A binder for the CheW-like domain-containing protein of a Desulfurococcaceae archaeon faces a chemically mixed surface. Strands present branched hydrophobic side chains, while a neighbouring helix and loops add aromatic and charged groups. The problem is to cover the nonpolar parts without leaving the polar ones stripped of water and short of partners.

Target sequence: MSRVLATVLLGMFRGERFGYARAAVIDGLHTSFLVRPVADDLKCVEKVEGLEEIPIRIEGIGAFLLDSVCVIDRAVISGYEIPYSTVLHVARVLSGSDEYEAYIGLDLVRYWRLYLDPSTNTVRSAVGRKVRWG

Starting minibinder, 63 residues: MKEKYEKIFNFSDEEFEEFIEEVKEKIKKGEKLTVKQLAKLQRFLAGDEDYAERIYDFLEEFQ

Predicted complex (target, then binder):
Amino acid sequence: MSRVLATVLLGMFRGERFGYARAAVIDGLHTSFLVRPVADDLKCVEKVEGLEEIPIRIEGIGAFLLDSVCVIDRAVISGYEIPYSTVLHVARVLSGSDEYEAYIGLDLVRYWRLYLDPSTNTVRSAVGRKVRWG
Amino acid sequence: MKEKYEKIFNFSDEEFEEFIEEVKEKIKKGEKLTVKQLAKLQRFLAGDEDYAERIYDFLEEFQ
């Protein structure tokens, strides 16, 4: 079932706005998402006509309803800057823990080419560029 | 769980090929993908590994 493979602080840029989210990489999750309060602070939420709501349950963590999207210009993970425009779904939390603010699934694992470095217990990106202050 | 994921991400090869041609045209024109197009690209990436490999090859060609 779904489980936490790693945790990481996810940096996100929208225009001149920047924000962090406590993120979990979730085994078995396909669609990545961000909780609404973080998306609102970043002012990245966009309404997309015809976008269907997606219910997601992550065993041992909670239940969520993805009802909108957030668009970011670039991301920072473990000192790697990923300069890709990225869609993160935006969730209402229906139940569960508030330990994490972002949930990274296979869509972003593949888009950002993320992998775990077991020697440093960090999430790295094969397409990201190392930043000194990241 | 496997059946659930297959239903969510069970795109036809025809749907994928139409989408890839649509994206190629946008990139050739130097235009940005729409939010819907980007979301759909990410959705294909989360699906069958063959689609993901096709997307990787495609992106490398234009970078």

Every structure here, like every gain, loss or lack of change, is a computed estimate rather than a measurement. Target residues are always identified as such; all others belong to the binder.

Initially, the binder's second helix runs from target Val48 and Val71, across target Val87, to target His30 and the target helix bearing Arg110 and Tyr111. Its third helix meets target Arg110 and Arg113. Each design is made from, and compared with, the best design so far.

## Design 1: Lys2→Val

Lys2, in the N-terminal loop, has no lasting contact with the target. Replacing it with valine is predicted to strengthen binding, and the mutation is kept. Val2 rests against target Gly28 and Leu29, where a compact nonpolar group probably settles more readily than a flexible, charged one.

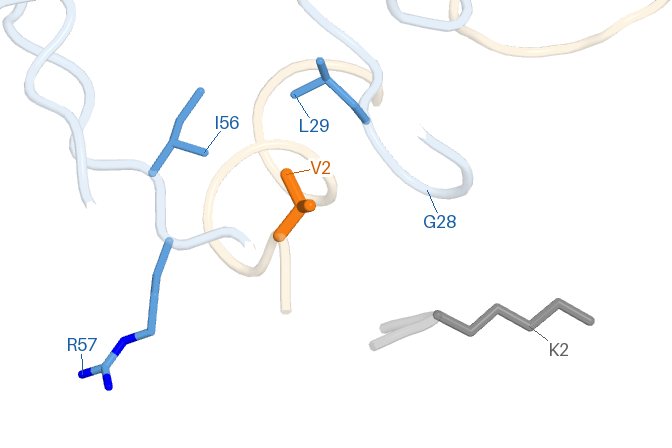
Lys2→Val near target Gly28, Leu29, Ile56 and Arg57, with the old binder overlaid on the new pose (old side chain gray, new orange, target blue). These views use one predicted model apiece and draw its polar contacts as dashes; some don't hold up in repeat predictions, and the text doesn't count them.

## Design 2: Met1→Phe, Leu45→Trp, Ala46→Lys

Met1 only grazes the target. In helix 2, Leu45 lies against target Arg110 and Tyr111, and Ala46 against target His30, Leu106 and Asp107. The triple mutant ranks far lower and is discarded. The model cannot place it reliably; crowding at position 45 or 46 is plausible, but no single mutation can be blamed.

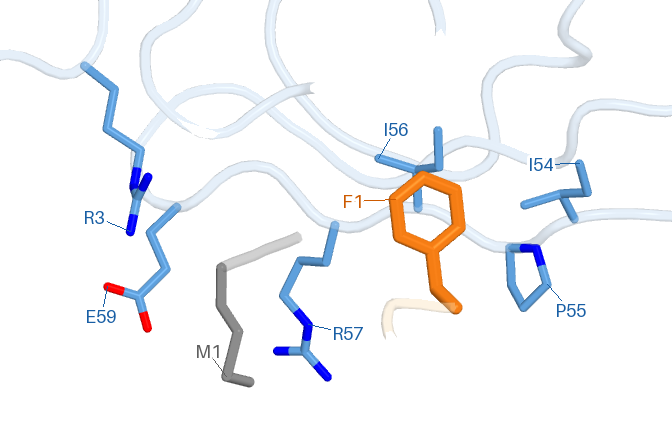
Met1→Phe, overlaid on the earlier pose, near target Arg3, Arg57 and Glu59.

## Design 3: Leu41→Arg

Leu41, in helix 2, just brushes target Tyr111. With arginine there, the design is much less likely to bind, by the model, and has no dependable pose. So small a contact does not explain the loss, although a charge might disturb the binder's own packing.

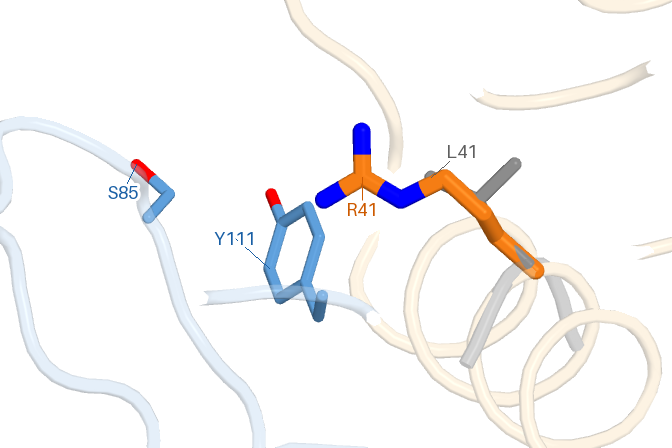
Leu41→Arg, overlaid on the earlier pose, beside target Ser85 and Tyr111.

## Design 4: Tyr5→Lys, Leu38→Met, Asp48→Asn

Among the loop residues, Tyr5 touches target Ile54 and Asp48 skims target Arg110. Leu38 in helix 2 covers target Ser85, Thr86, Val87 and Tyr111. The ranking hardly moves, and the mutations are not retained. Lys5 adds a salt bridge to target Glu52, while Met38 reaches only target Ser85 and Val87, so gains and losses may cancel.

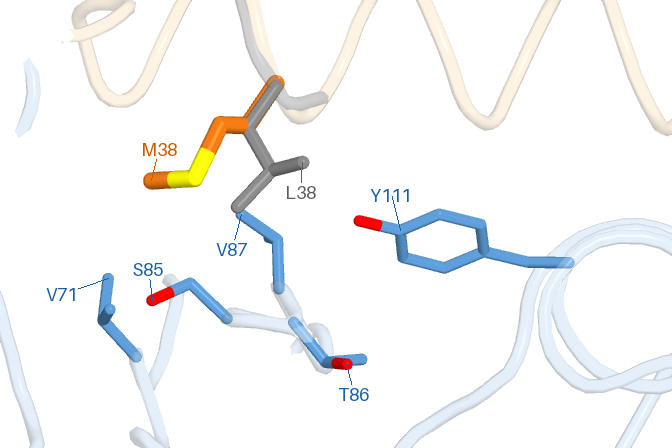
Leu38→Met among target Val71, Ser85, Thr86, Val87 and Tyr111.

## Design 5: Ala46→Asn

The methyl group of Ala46 sits between target His30, Leu106 and Asp107. Asparagine underperforms badly in silico, and no reliable complex emerges. Because this mutation stands alone, it suggests that the recess poorly accommodates a larger, polar group, which could also account for design 2.

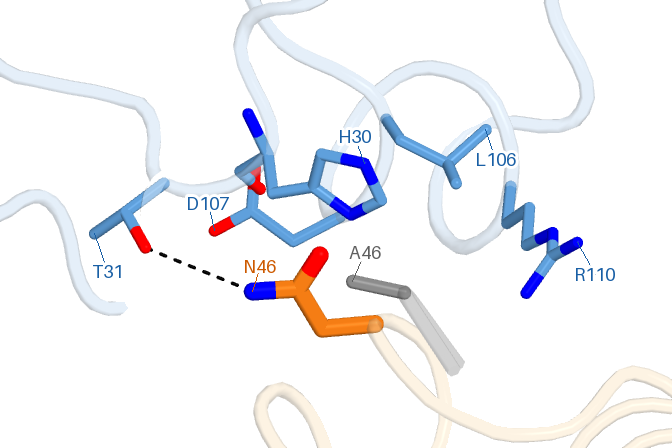
Ala46→Asn with target His30, Thr31, Leu106, Asp107 and Arg110.

## Design 6: Lys4→Glu, Leu59→Gln

Lys4 in the N-terminal loop lightly touches target Ile54 and Pro55, and Leu59 in helix 3 leans on target Tyr111. The pair ranks higher and is carried forward. Glu4 hydrogen-bonds to target His30 and Thr31, including their backbone, and lies against target Ile56. Gln59 meets target Tyr84 and hydrogen-bonds to the backbone of target Tyr111. A carboxylate suits a loop's exposed hydrogen-bond donors, but either mutation could supply the gain.

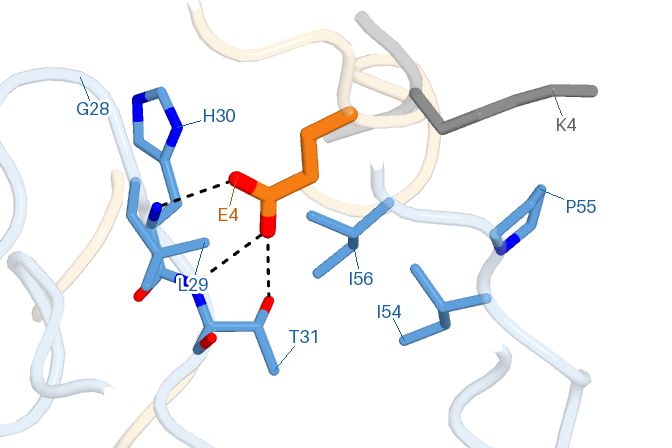
Lys4→Glu near target His30, Thr31, Ile54, Pro55 and Ile56.

## Design 7: Tyr5→Met, Gln42→Phe

Tyr5 now only skims target Pro55. Gln42, in helix 2, contacts target Val87 and Tyr111 and hydrogen-bonds to the former's backbone. Predicted binding is essentially unchanged, so neither mutation is kept. Met5 settles on target Pro55, and Phe42 on target Thr86, Val87, Leu108 and Tyr111. The added nonpolar contact may compensate for hydrogen bonding lost at position 42 and between Glu4 and target His30.

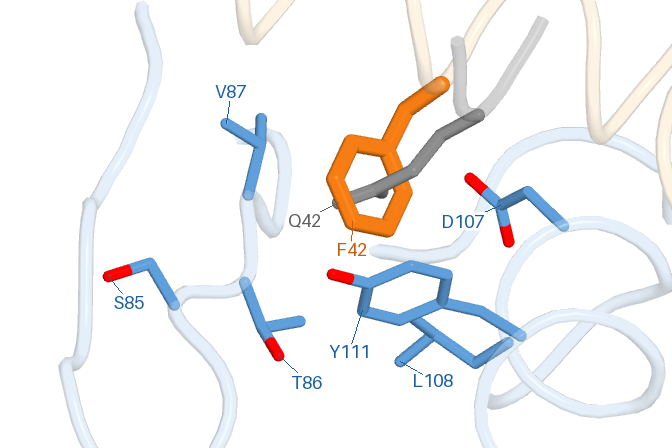
Gln42→Phe among target Thr86, Val87, Leu108 and Tyr111.

## Design 8: Tyr56→Asp

Tyr56, in helix 3, lies against target Arg110 and Arg113 and hydrogen-bonds to the backbone of the first. Aspartate is predicted to weaken binding greatly. Asp56 holds no stable contact, the binder shifts, and Met1 and Val2 lose contacts with the target. Although its charge complements arginine, aspartate is probably too short to replace the ring's packing and hydrogen bond.

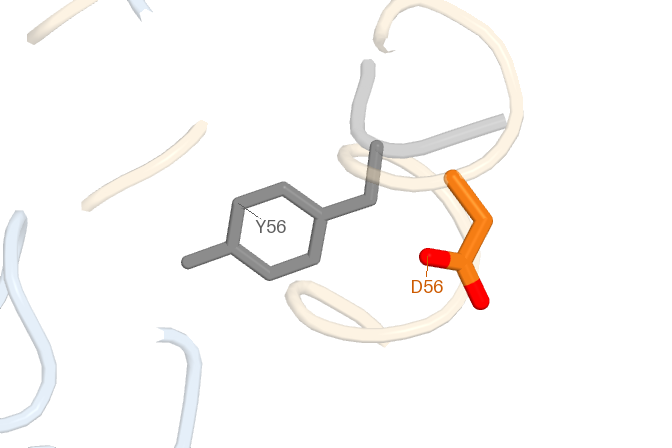
Tyr56→Asp, with the old binder overlaid on the new pose and no target residue close enough to draw.

## Design 9: Ala39→Leu

Ala39 in helix 2 sits on target Val87. The leucine variant ranks about level and is set aside. Leu39 only brushes target Leu51, Val87 and His89, while Leu41 replaces Leu38 against target Tyr111. The extra bulk seems to redistribute packing without improving it.

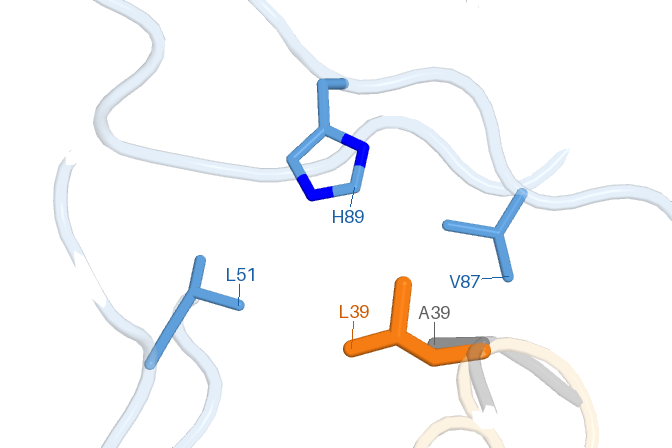
Ala39→Leu near target Leu51, Val87 and His89.

## Design 10: Tyr56→Glu

Glutamate, one methylene longer than aspartate, replaces the ring that lies against target Arg110 and Arg113. This design ranks far lower, with no trustworthy placement on the target. Both acids fare poorly, suggesting that opposite charge cannot substitute for a flat ring here.

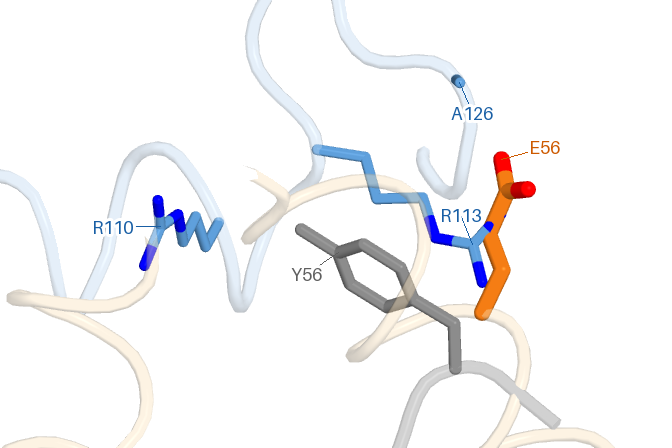
Tyr56→Glu, overlaid on the earlier pose, with target Arg110, Arg113 and Ala126.

## Design 11: Tyr56→Gln, Gln59→Gly

Both mutations fall in helix 3, where Tyr56 meets target Arg110 and Arg113, and Gln59 meets target Tyr84 and Tyr111. By the model, binding becomes much less likely, and the pose is uncertain. Losing the ring may again be responsible, even without an added charge, but glycine also removes a side chain and tends to destabilize helices.

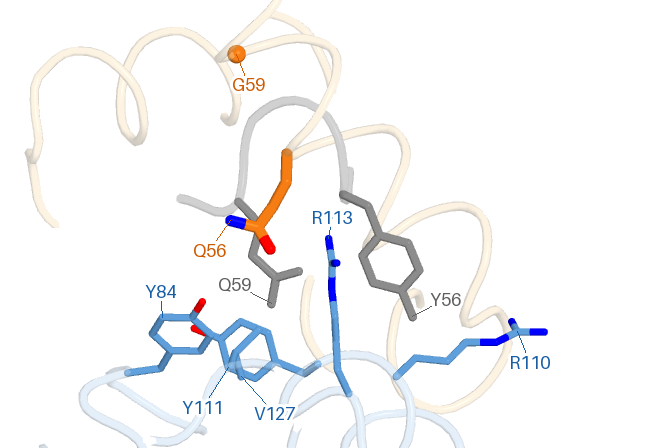
Tyr56→Gln and Gln59→Gly, overlaid on the earlier pose, near target Tyr84, Arg110, Tyr111 and Arg113.

## Design 12: Leu38→Phe, Glu49→Asp, Gln59→Ile

Leu38 covers target Ser85 to Val87 and Tyr111. In helix 3, Glu49 grazes target Arg110, while Gln59 engages target Tyr84 and Tyr111. The combination underperforms in silico and is dropped. Phe38 keeps most of leucine's contacts and Asp49 forms a salt bridge with target Arg110, but Ile59 retains only packing against target Tyr111. The missing hydrogen bond may contribute, as may the separation of Ala39 from target Val87.

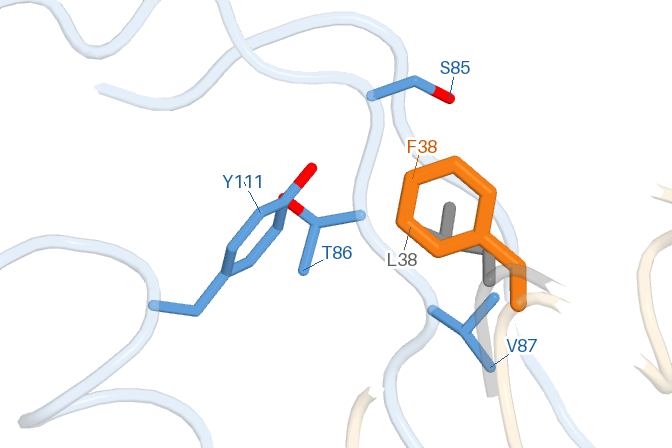
Leu38→Phe with target Ser85, Thr86, Val87 and Tyr111.

## Design 13: Ile8→Leu, Ala52→Pro, Gln63→Glu

Loop residues Ile8 and Gln63 touch target Ile54 and Tyr84, respectively, and Ala52 in helix 3 touches target Arg110. Together the mutations are predicted to weaken binding sharply, leaving no pose firm enough to interpret. Proline is the natural suspect because it interrupts helical hydrogen bonding, though it is not tested alone.

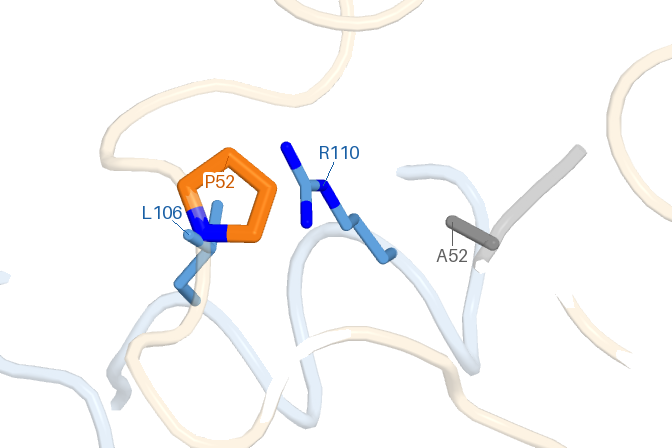
Ala52→Pro, overlaid on the earlier pose, beside target Leu106 and Arg110.

## Design 14: Gly47→Ala

At the end of helix 2, the backbone of Gly47 hydrogen-bonds to target Arg110. Alanine outperforms glycine in silico and joins the best design so far. Ala47 itself scarcely reaches that arginine, which now bonds to the backbone of Ala46 and loses contact with Ala52. These contacts do not explain the gain; alanine may instead steady the helix.

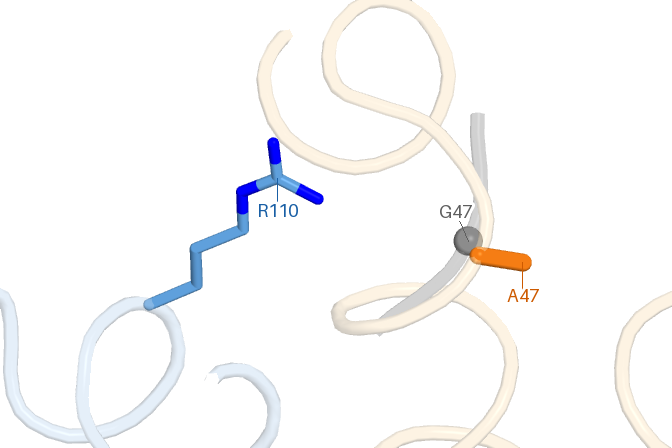
Gly47→Ala beside target Arg110.

## Design 15: Val35→Ala

Val35, early in helix 2, rests on target Val71. Shortening it makes little difference to predicted binding, and valine stays. Ala35 makes only glancing contact with that residue and its neighbours, so this edge of the interface probably contributes little.

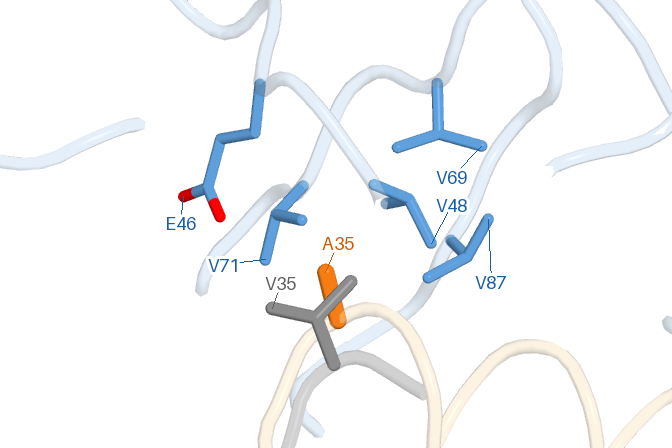
Val35→Ala near target Glu46, Val48, Val69, Val71 and Val87.

## Design 16: Met1→Trp, Lys36→Gln, Ala46→Leu

Met1 bonds through its backbone to target Glu59. Lys36 in helix 2 touches target Val48 and hydrogen-bonds to the backbone of target Glu49, while Ala46 nestles against target His30 and Asp107. The variant ranks far lower. Trp1 adds contact with target Arg57 and Leu46 with target Leu106, but Gln36 disengages, and Ile8 and Phe9 lose target Ile54 and His30. Bulk at position 46 may displace the N-terminal loop, consistent with the other enlargements there, although the three effects cannot be separated.

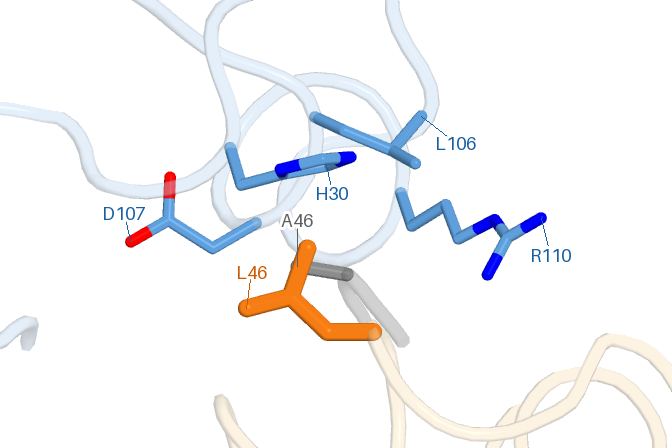
Ala46→Leu among target His30, Leu106, Asp107 and Arg110.

## Design 17: Glu60→Asp

Glu60 in helix 3 pairs with target Arg113 in the starting design but has no persistent partner in the best design so far. With aspartate, the model finds binding about equally likely, and the mutation is not adopted. Asp60 is also unengaged, which presumably explains the indifference.

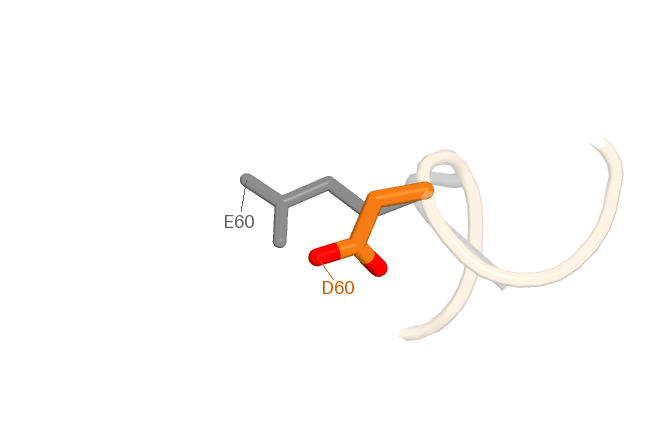
Glu60→Asp, with no target residue near enough to draw.

## Design 18: Glu3→Asp, Phe62→Val

Glu3 lies along target Arg57, their backbones hydrogen-bonded, and Phe62 in helix 3 touches target Tyr111. The design holds about the same rank and is not carried forward. Asp3 preserves the backbone bond without the packing, and Val62 leaves the interface. Neither original side-chain contact appears essential.

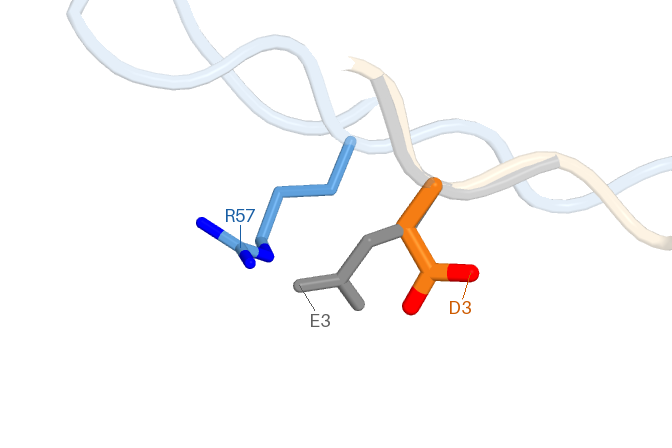
Glu3→Asp beside target Arg57.

## Design 19: Tyr5→Pro, Tyr56→His, Glu60→Asp

Tyr5 is in marginal contact with target Pro55, Tyr56 lies against target Arg110 and Arg113, and Glu60 lacks a steady partner. These mutations are jointly predicted to strengthen binding and are kept. Pro5 fits against target Ile54 and Pro55, perhaps also stiffening its own loop. His56 preserves an aromatic ring against target Arg113 and the hydrogen bond to the backbone of target Arg110. Asp60 forms a salt bridge with target Arg113, and Ala52 regains target Arg110. Since Glu60→Asp alone is neutral, the gain probably requires at least one of the other mutations.

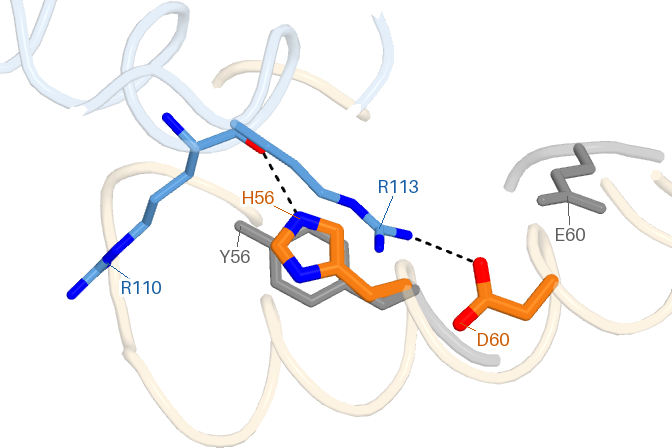
Tyr56→His and Glu60→Asp with target Arg110 and Arg113.

## What the predictions favor

Design 19 is the best overall and ranks far above the start. It carries Lys2→Val, Lys4→Glu, Tyr5→Pro, Gly47→Ala, Tyr56→His, Leu59→Gln and Glu60→Asp.

Final sequence: MVEEPEKIFNFSDEEFEEFIEEVKEKIKKGEKLTVKQLAKLQRFLAADEDYAERIHDFQDEFQ

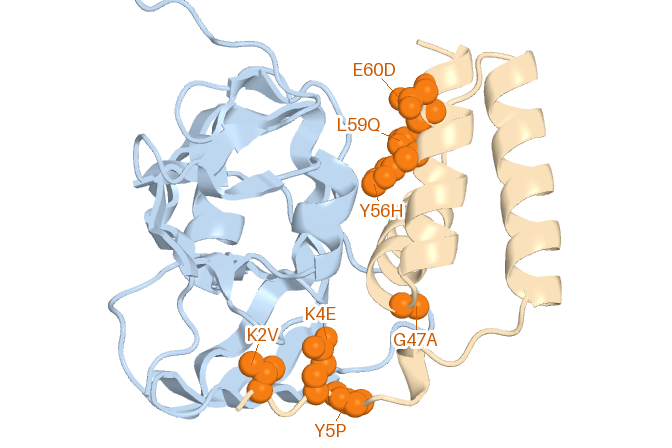
The final complex, with the target pale blue, the binder pale orange and side chains that differ from the start as orange spheres.

In helix 2, the predictions favor Leu38, Gln42 and Leu45 over the surface around target Val87 and Tyr111, with a small Ala46 between target His30 and Asp107. Alanine is preferred to glycine at position 47, while positions 35, 38, 39 and 42 tolerate some variation. In helix 3, they favor an aromatic side chain capable of hydrogen bonding at position 56, beside target Arg110 and Arg113. The acid that pairs with target Arg113 sits a turn away, at position 60.

In the N-terminal loop, the models favor a compact hydrophobic residue at position 2, against target Gly28 and Leu29, flanked by backbone hydrogen bonds to target Arg57 and Glu59. Glu4 at target His30 and Thr31, and Pro5 at target Ile54 and Pro55, are supported only in combination with other mutations, as is Gln59 in helix 3.

The predictions argue against enlarging Ala46, putting arginine at position 41 or replacing the ring at position 56 with an acid. Less directly, they also disfavor glutamine at position 56 and proline or glycine within helix 3.